Changing a minibinder against a RelE/StbE family toxin

The starting design is a 93-residue helical minibinder, and its target is a bacterial addiction module toxin of the RelE/StbE family.

Target: MLKPIHLRLFEKEVVKAKKRGKDIEKLKEVMKLLTLDGPLPPKNRNHKLKGDYVGYWECHIEPDWLLVYKKTETEIIFARTGSHSDLF

Starting design: DKIEEYEDLAYHAYFTFLFLVDENSKNPRARREFRAIEEFAFEVYDADDLETIERLFRKRIPRFRRFARRTKNPYVARRLRRFLRRAEELLRQ

The predicted pose of the binder on its target:
């Protein structure tokens, strides 16, 4: 079980997502799976990021609702969440 | 900067409550307090200046202090007390 770390920007973006009517329970379910260091279902389209985000992963809570995270051996770092246009 | 510290505190409190208090809880008191934390975080998110943010904090602290005293959930009580301590420190600066 990994130690969850939540970056400041991630927490702000969760507030933004909730204000916009997103179902935070969907986000919490994916975060739980990642914290247990388990594989994500194919529907989450989990994949590595490149370029400036080397070392980070991206998965989809919904088609245009992304979660950006990084794993170490002991920690999971939740870095960003939001739409493609908000993040990139 | 001081605005960012207030924002971080409010957003962290809200985020922590998302995991400690189910917004769909069968306990109506817990639901009301979750909504109060959520509304507070939204008001801070929308605020444009330090004076407004400090006013929002001063307005909400008595409610959160009452909840900290009343709640029978020790994890909620501990997190509210930590929030209140930090909020009062920021307001004194």
């Amino acid at each position: 079980m990994l130690k969850p770390i939540h970056l400041r920007l991630f927490e702000k973006e969760v507030v933004k997502a909730k204000k916009r009517g997103k179902d935070i329970e969907k986000l919490k379910e994916v975060m739980k799976l990642l914290t247990l260091d388990g594989p994500l279902p194919p529907k989450n389209r989990n994949h590595k990021l490149k370029g400036d985000y080397v070392g980070y992963w991206e998965c989809h809570i919904e088609p245009d609702w992304l979660l950006v995270y990084k794993k170490t051996e002991t920690e999971i770092i939740f870095a960003r969440t939001g739409s493609h246009s908000d993040l990139f | 900067d001081k605005i960012e510290e207030y924002e971080d505190l409010a957003y962290h409190a809200y985020f922590t409550f998302l995991f400690l208090v189910d917004e769909n809880s069968k306990n109506p008191r817990a639901r009301r307090e979750f909504r109060a934390i959520e509304e507070f975080a939204f008001e801070v998110y929308d605020a444009d200046d330090l004076e407004t943010i400090e006013r929002l904090f001063r307005k909400r602290i008595p409610r959160f202090r009452r909840f900290a005293r009343r709640t029978k959930n020790p994890y909620v009580a501990r997190r509210l007390r930590r929030f209140l301590r930090r909020a009062e420190e920021l307001l004194r600066q």

Binder helices 1 and 2 lie against a lysine-rich, mostly helical face of the target. Helix 1 covers hydrophobic side chains including target V14, V15, I24 and M31, while helix 2 meets target K16, K18 and K19. All structures here are computed, and each outcome is a prediction judged at the interface, not a measurement. Each mutant is built on the best design so far, the incumbent, and compared with it. Residues belong to the binder unless marked as the target's.

1. D8->Y, E38->D and F42->Y. D8 forms a salt bridge with target R8, E38 leans on target K18, and F42 covers target V15, K18 and K19. The modelled interaction gets much weaker, and the mutant has no reliable placement. The lost charge pair, the shorter acid and the added hydroxyl could each contribute.

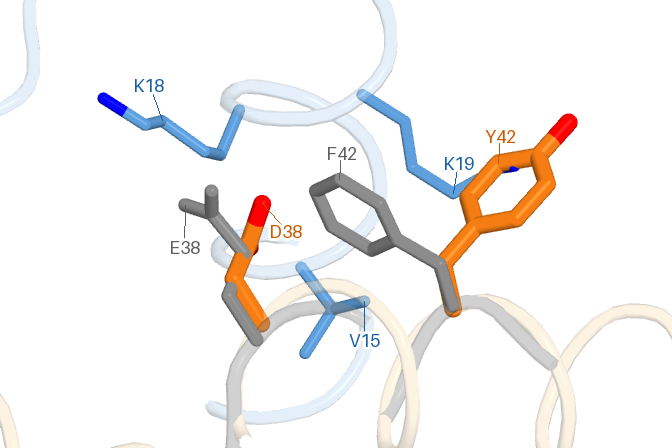
F42->Y and E38->D overlaid on the incumbent's pose by target V15, K18 and K19, with old side chains gray, new ones orange and target residues blue. These views use one predicted model apiece and draw its polar contacts as dashes; a bond that most other predictions lack is treated as absent in the text.

2. E7->A, F15->M and D22->A. E7 makes no lasting target contact, F15 sits among target H6, F10, E11, V14 and M31, and loop residue D22 lies near the like-charged target E25. Together they weaken the modelled interaction sharply, leaving the binding mode uncertain. F15 is the most embedded of the three, but its share cannot be separated.

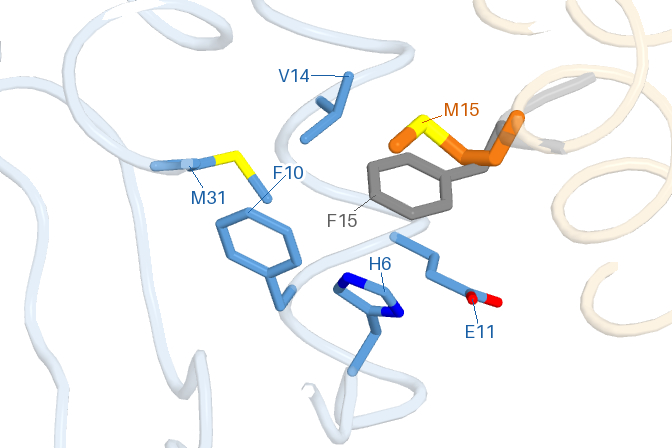
F15->M overlaid on the incumbent's pose, with target H6, F10, E11, V14 and M31.

3. H12->E. The histidine rests against target E11 and hydrogen-bonds to it. The modelled interaction becomes far weaker, with no dependable pose. Glutamate probably replaces a hydrogen-bond donor with a charge that repels target E11.

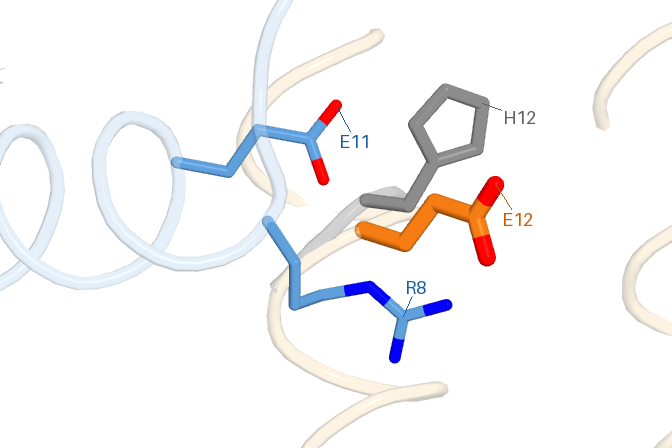
H12->E beside target R8 and E11.

4. F15->N. This time the ring in the patch around target F10, V14 and M31 is changed alone. A large weakening of the modelled interaction follows, and no convincing complex emerges. A polar amide is likely a poor match for this largely hydrophobic surface.

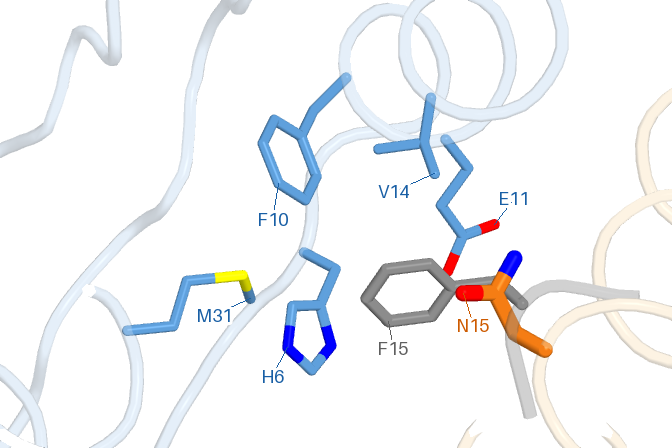
F15->N overlaid on the incumbent's pose, among target H6, F10, E11, V14 and M31.

5. D8->T, Y11->L and F42->Y. D8 pairs with target R8, Y11 lies across target E11, K12 and V15, and F42 touches target V15, K18 and K19. The modelled interaction is much weaker and the pose unresolved. Like mutant 1, this one removes the acid at 8 and puts tyrosine at 42, so both are suspects, though neither is isolated.

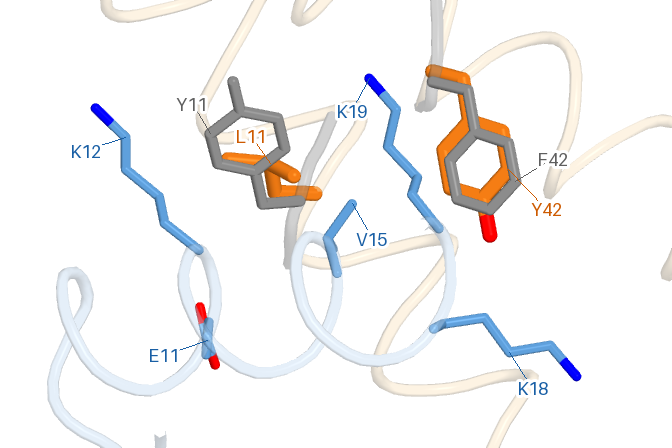
F42->Y and Y11->L with target E11, K12, V15, K18 and K19.

6. Y11->A, F42->V and Y45->D. All three rings touch target V15, and Y45 also reaches target K12, K16 and K19. The modelled interaction stays about level. A11 keeps target E11 and K12, V42 keeps only target K19, and D45 touches target V15 while forming salt bridges with target K16 and K19. D8 switches its salt bridge from target R8 to target K12. New charge pairs may offset the lost aromatic surface.

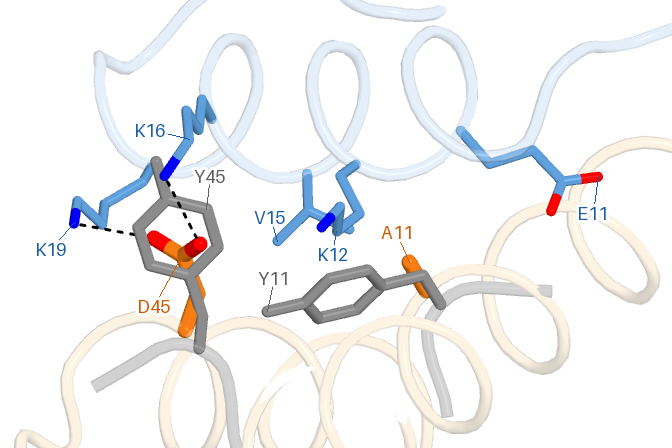
Y45->D and Y11->A with target E11, K12, V15, K16 and K19.

7. E54->K. This helix 3 glutamate has no stable contact with the target. The modelled interaction gets stronger, and the mutant becomes the incumbent. The lysine makes no lasting contact either, so the contacts do not explain the gain.

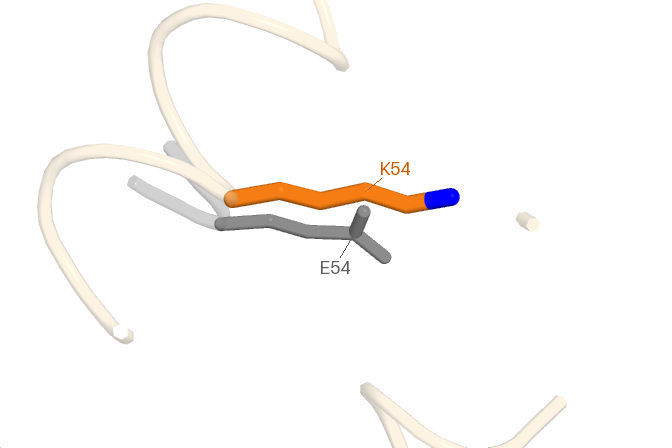
E54->K, with no target residue close enough to draw.

8. Y45->D. The tyrosine spans target K12, V15, K16 and K19. The modelled interaction is essentially unchanged, and the incumbent stays. Aspartate lies against target K16 and forms salt bridges with it and target K19, apparently a fair trade for the ring's packing.

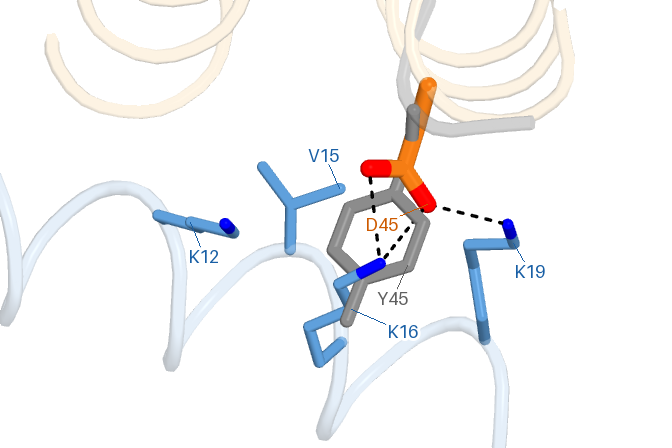
Y45->D near target K12, V15, K16 and K19.

9. D46->S. This helix 2 aspartate has a salt bridge to target K19. The change makes the modelled interaction far weaker, and the binder cannot be placed with confidence. Serine carries no charge, which suggests that this pairing helps anchor the helix.

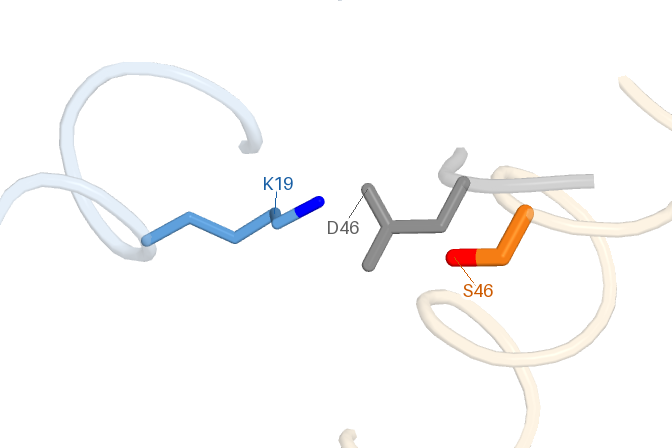
D46->S beside target K19.

10. F19->M and E39->D. F19 rests on target K28 and M31, while E39 has no regular partner on the target. The modelled interaction weakens greatly. M19 keeps only target K28, D39 gains nothing, and Y45 loses target K12 and V15. Packing seems to loosen on both helices, but neither change can be blamed alone.

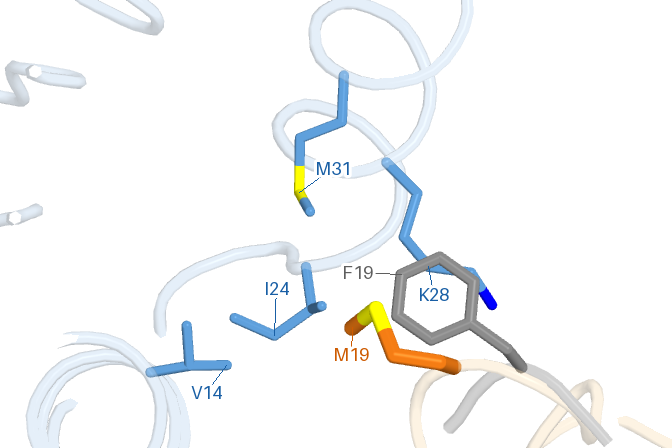
F19->M with target V14, I24, K28 and M31.

11. Y45->N. The ring lying over target K12, V15, K16 and K19 is replaced by an amide. Here the modelled interaction comes out much weaker. Asparagine only grazes target K19, and L18 loses target I24. Aspartate is about the same size and is tolerated, so this position probably needs either broad packing or a negative charge.

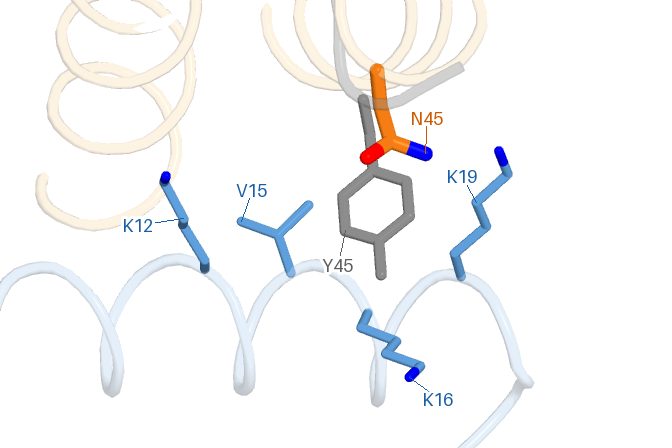
Y45->N near target K12, V15, K16 and K19.

12. F15->V and Y45->D. In the incumbent, F15 touches target H6, F10, E11 and V14, and Y45 touches target K12, V15, K16 and K19. The pair strengthens the modelled interaction, and both changes are carried forward. V15 keeps target H6, E11 and V14, and D45 forms a salt bridge with target K19. Y14 gains contact with target K18 and L18 with target K28, though E23 now lies near the like-charged target E25. Since Y45->D alone is neutral, the gain points to valine or to the combination. A compact hydrophobic side chain may let helix 1 settle closer without the polarity of asparagine.

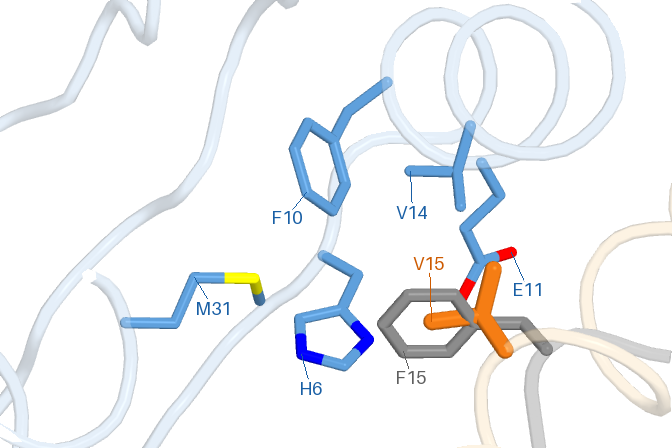
F15->V among target H6, F10, E11, V14 and M31.

13. E23->S. This loop glutamate pairs with target K18 but also sits close to target E25. The modelled interaction hardly moves, so the change is dropped. Serine hydrogen-bonds to target E25, while both E23 and E38 lose their salt bridges to target K18. Relieved repulsion and lost attraction plausibly cancel.

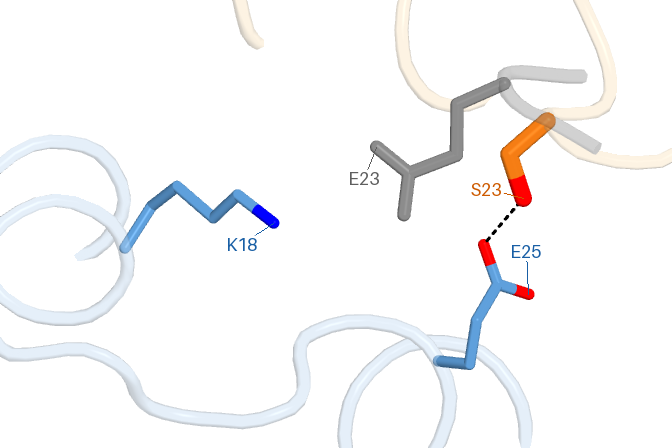
E23->S with target K18 and E25.

14. F19->Y and E38->Q. F19 now contacts target H6, K28 and M31, and E38 lies along target K18 with a salt bridge to it. The result is a far weaker modelled interaction and no trustworthy pose. A hydroxyl may fit badly near target M31, or the lost charge may matter, but this mutant cannot distinguish the two.

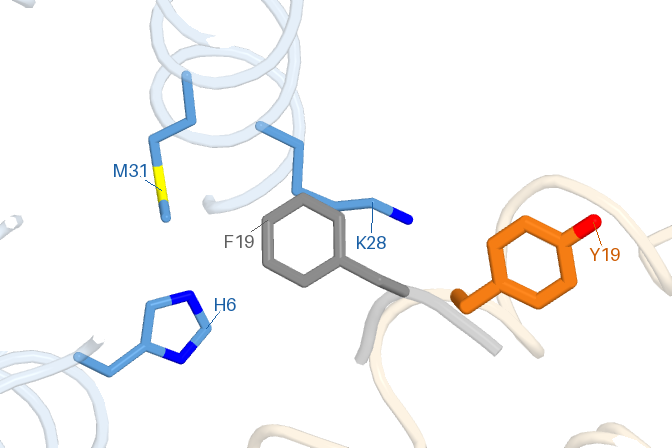
F19->Y overlaid on the incumbent's pose, with target H6, K28 and M31.

15. F19->M. The ring against target H6, K28 and M31 is the only residue changed. The modelled interaction holds about steady, and F19 is retained. Methionine keeps target K28 and M31, so a flexible hydrophobic chain seems adequate here. The loss in mutant 10 may therefore reflect E39->D or the different background.

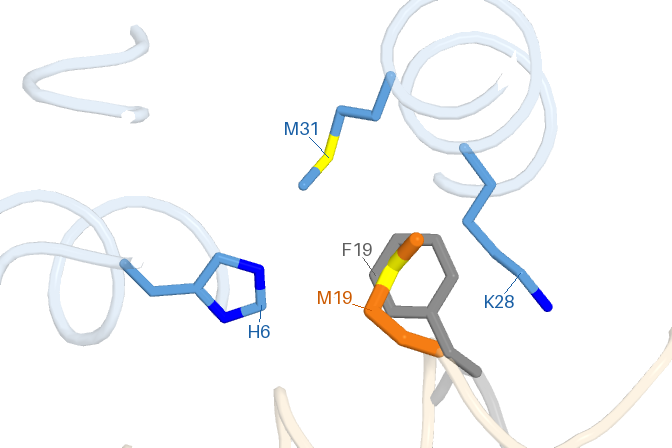
F19->M beside target H6, K28 and M31.

16. Y11->A, A13->V and Y75->D. Y11 covers target E11, K12 and V15, whereas A13 in helix 1 and Y75 in helix 4 have no persistent target contacts. The modelled interaction grows stronger, and all three changes enter the incumbent. A11 keeps target E11 and K12, and V13 and D75 stay out of the interface. D8 adds a salt bridge to target K12, and D45 reaches target V15. In exchange, V15 loses target H6, L18 its packing against target K28, and E38 its salt bridge to target K18. Removing the ring may let D8 reach target K12, a pairing also seen in mutant 6, but no single change can take the credit.

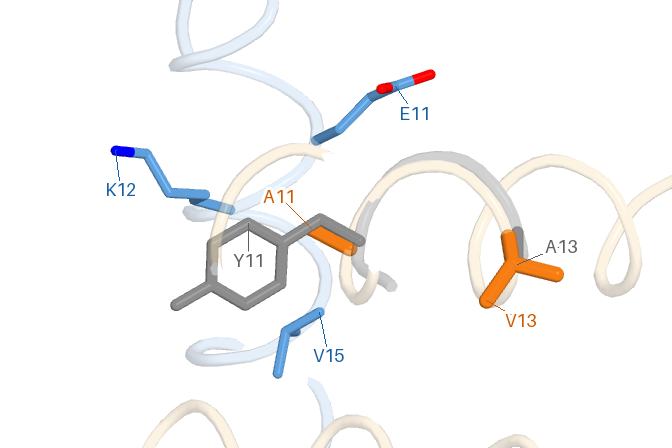
Y11->A and A13->V with target E11, K12 and V15.

17. E23->S. In this incumbent the glutamate has no salt bridge and simply lies near target E25. The modelled interaction remains much the same, and the change is not kept. Serine again hydrogen-bonds to target E25, suggesting that this loop contact counts for little.

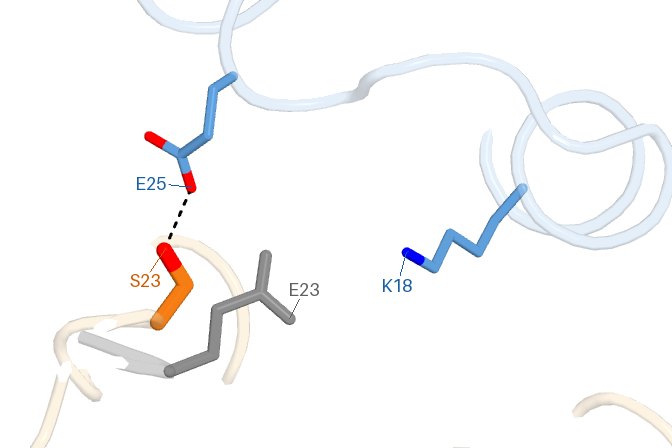
E23->S near target K18 and E25.

The best design is mutant 16, carrying Y11->A, A13->V, F15->V, Y45->D, E54->K and Y75->D. Its predicted interface is confident, and its modelled interaction is far stronger than that of the starting design.

Final design: DKIEEYEDLAAHVYVTFLFLVDENSKNPRARREFRAIEEFAFEVDDADDLETIKRLFRKRIPRFRRFARRTKNPDVARRLRRFLRRAEELLRQ

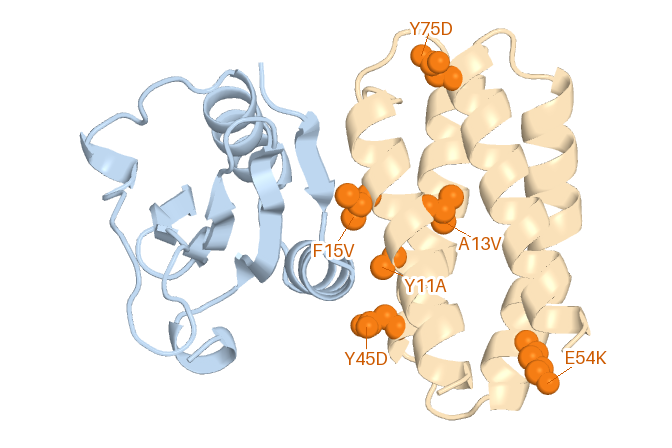
The final complex, with the target pale blue, the binder pale orange and the side chains that differ from the start as orange spheres.

Against this target, the predictions favor a hydrophobic strip on helix 1 with acids placed toward the target's basic residues. The strip has valine at 15 against target V14, L18 against target I24, and phenylalanine at 19 against target K28 and M31, where methionine can also serve. Y14 and F42 cover target V15 and K18, and position 11 can be as small as alanine. H12 supplies a hydrogen bond to target E11. The favored acids are D46 for target K19, D45 for target K16 and K19 (tyrosine does about as well), and, on less direct evidence, D8 for target R8 and K12.

The predictions most clearly disfavor an acid at 12, asparagine at 15 or 45, and serine at 46. Tyrosine at 19 or 42, loss of the acid at 8, and changes to E38 also call for caution, although each is seen only alongside other changes.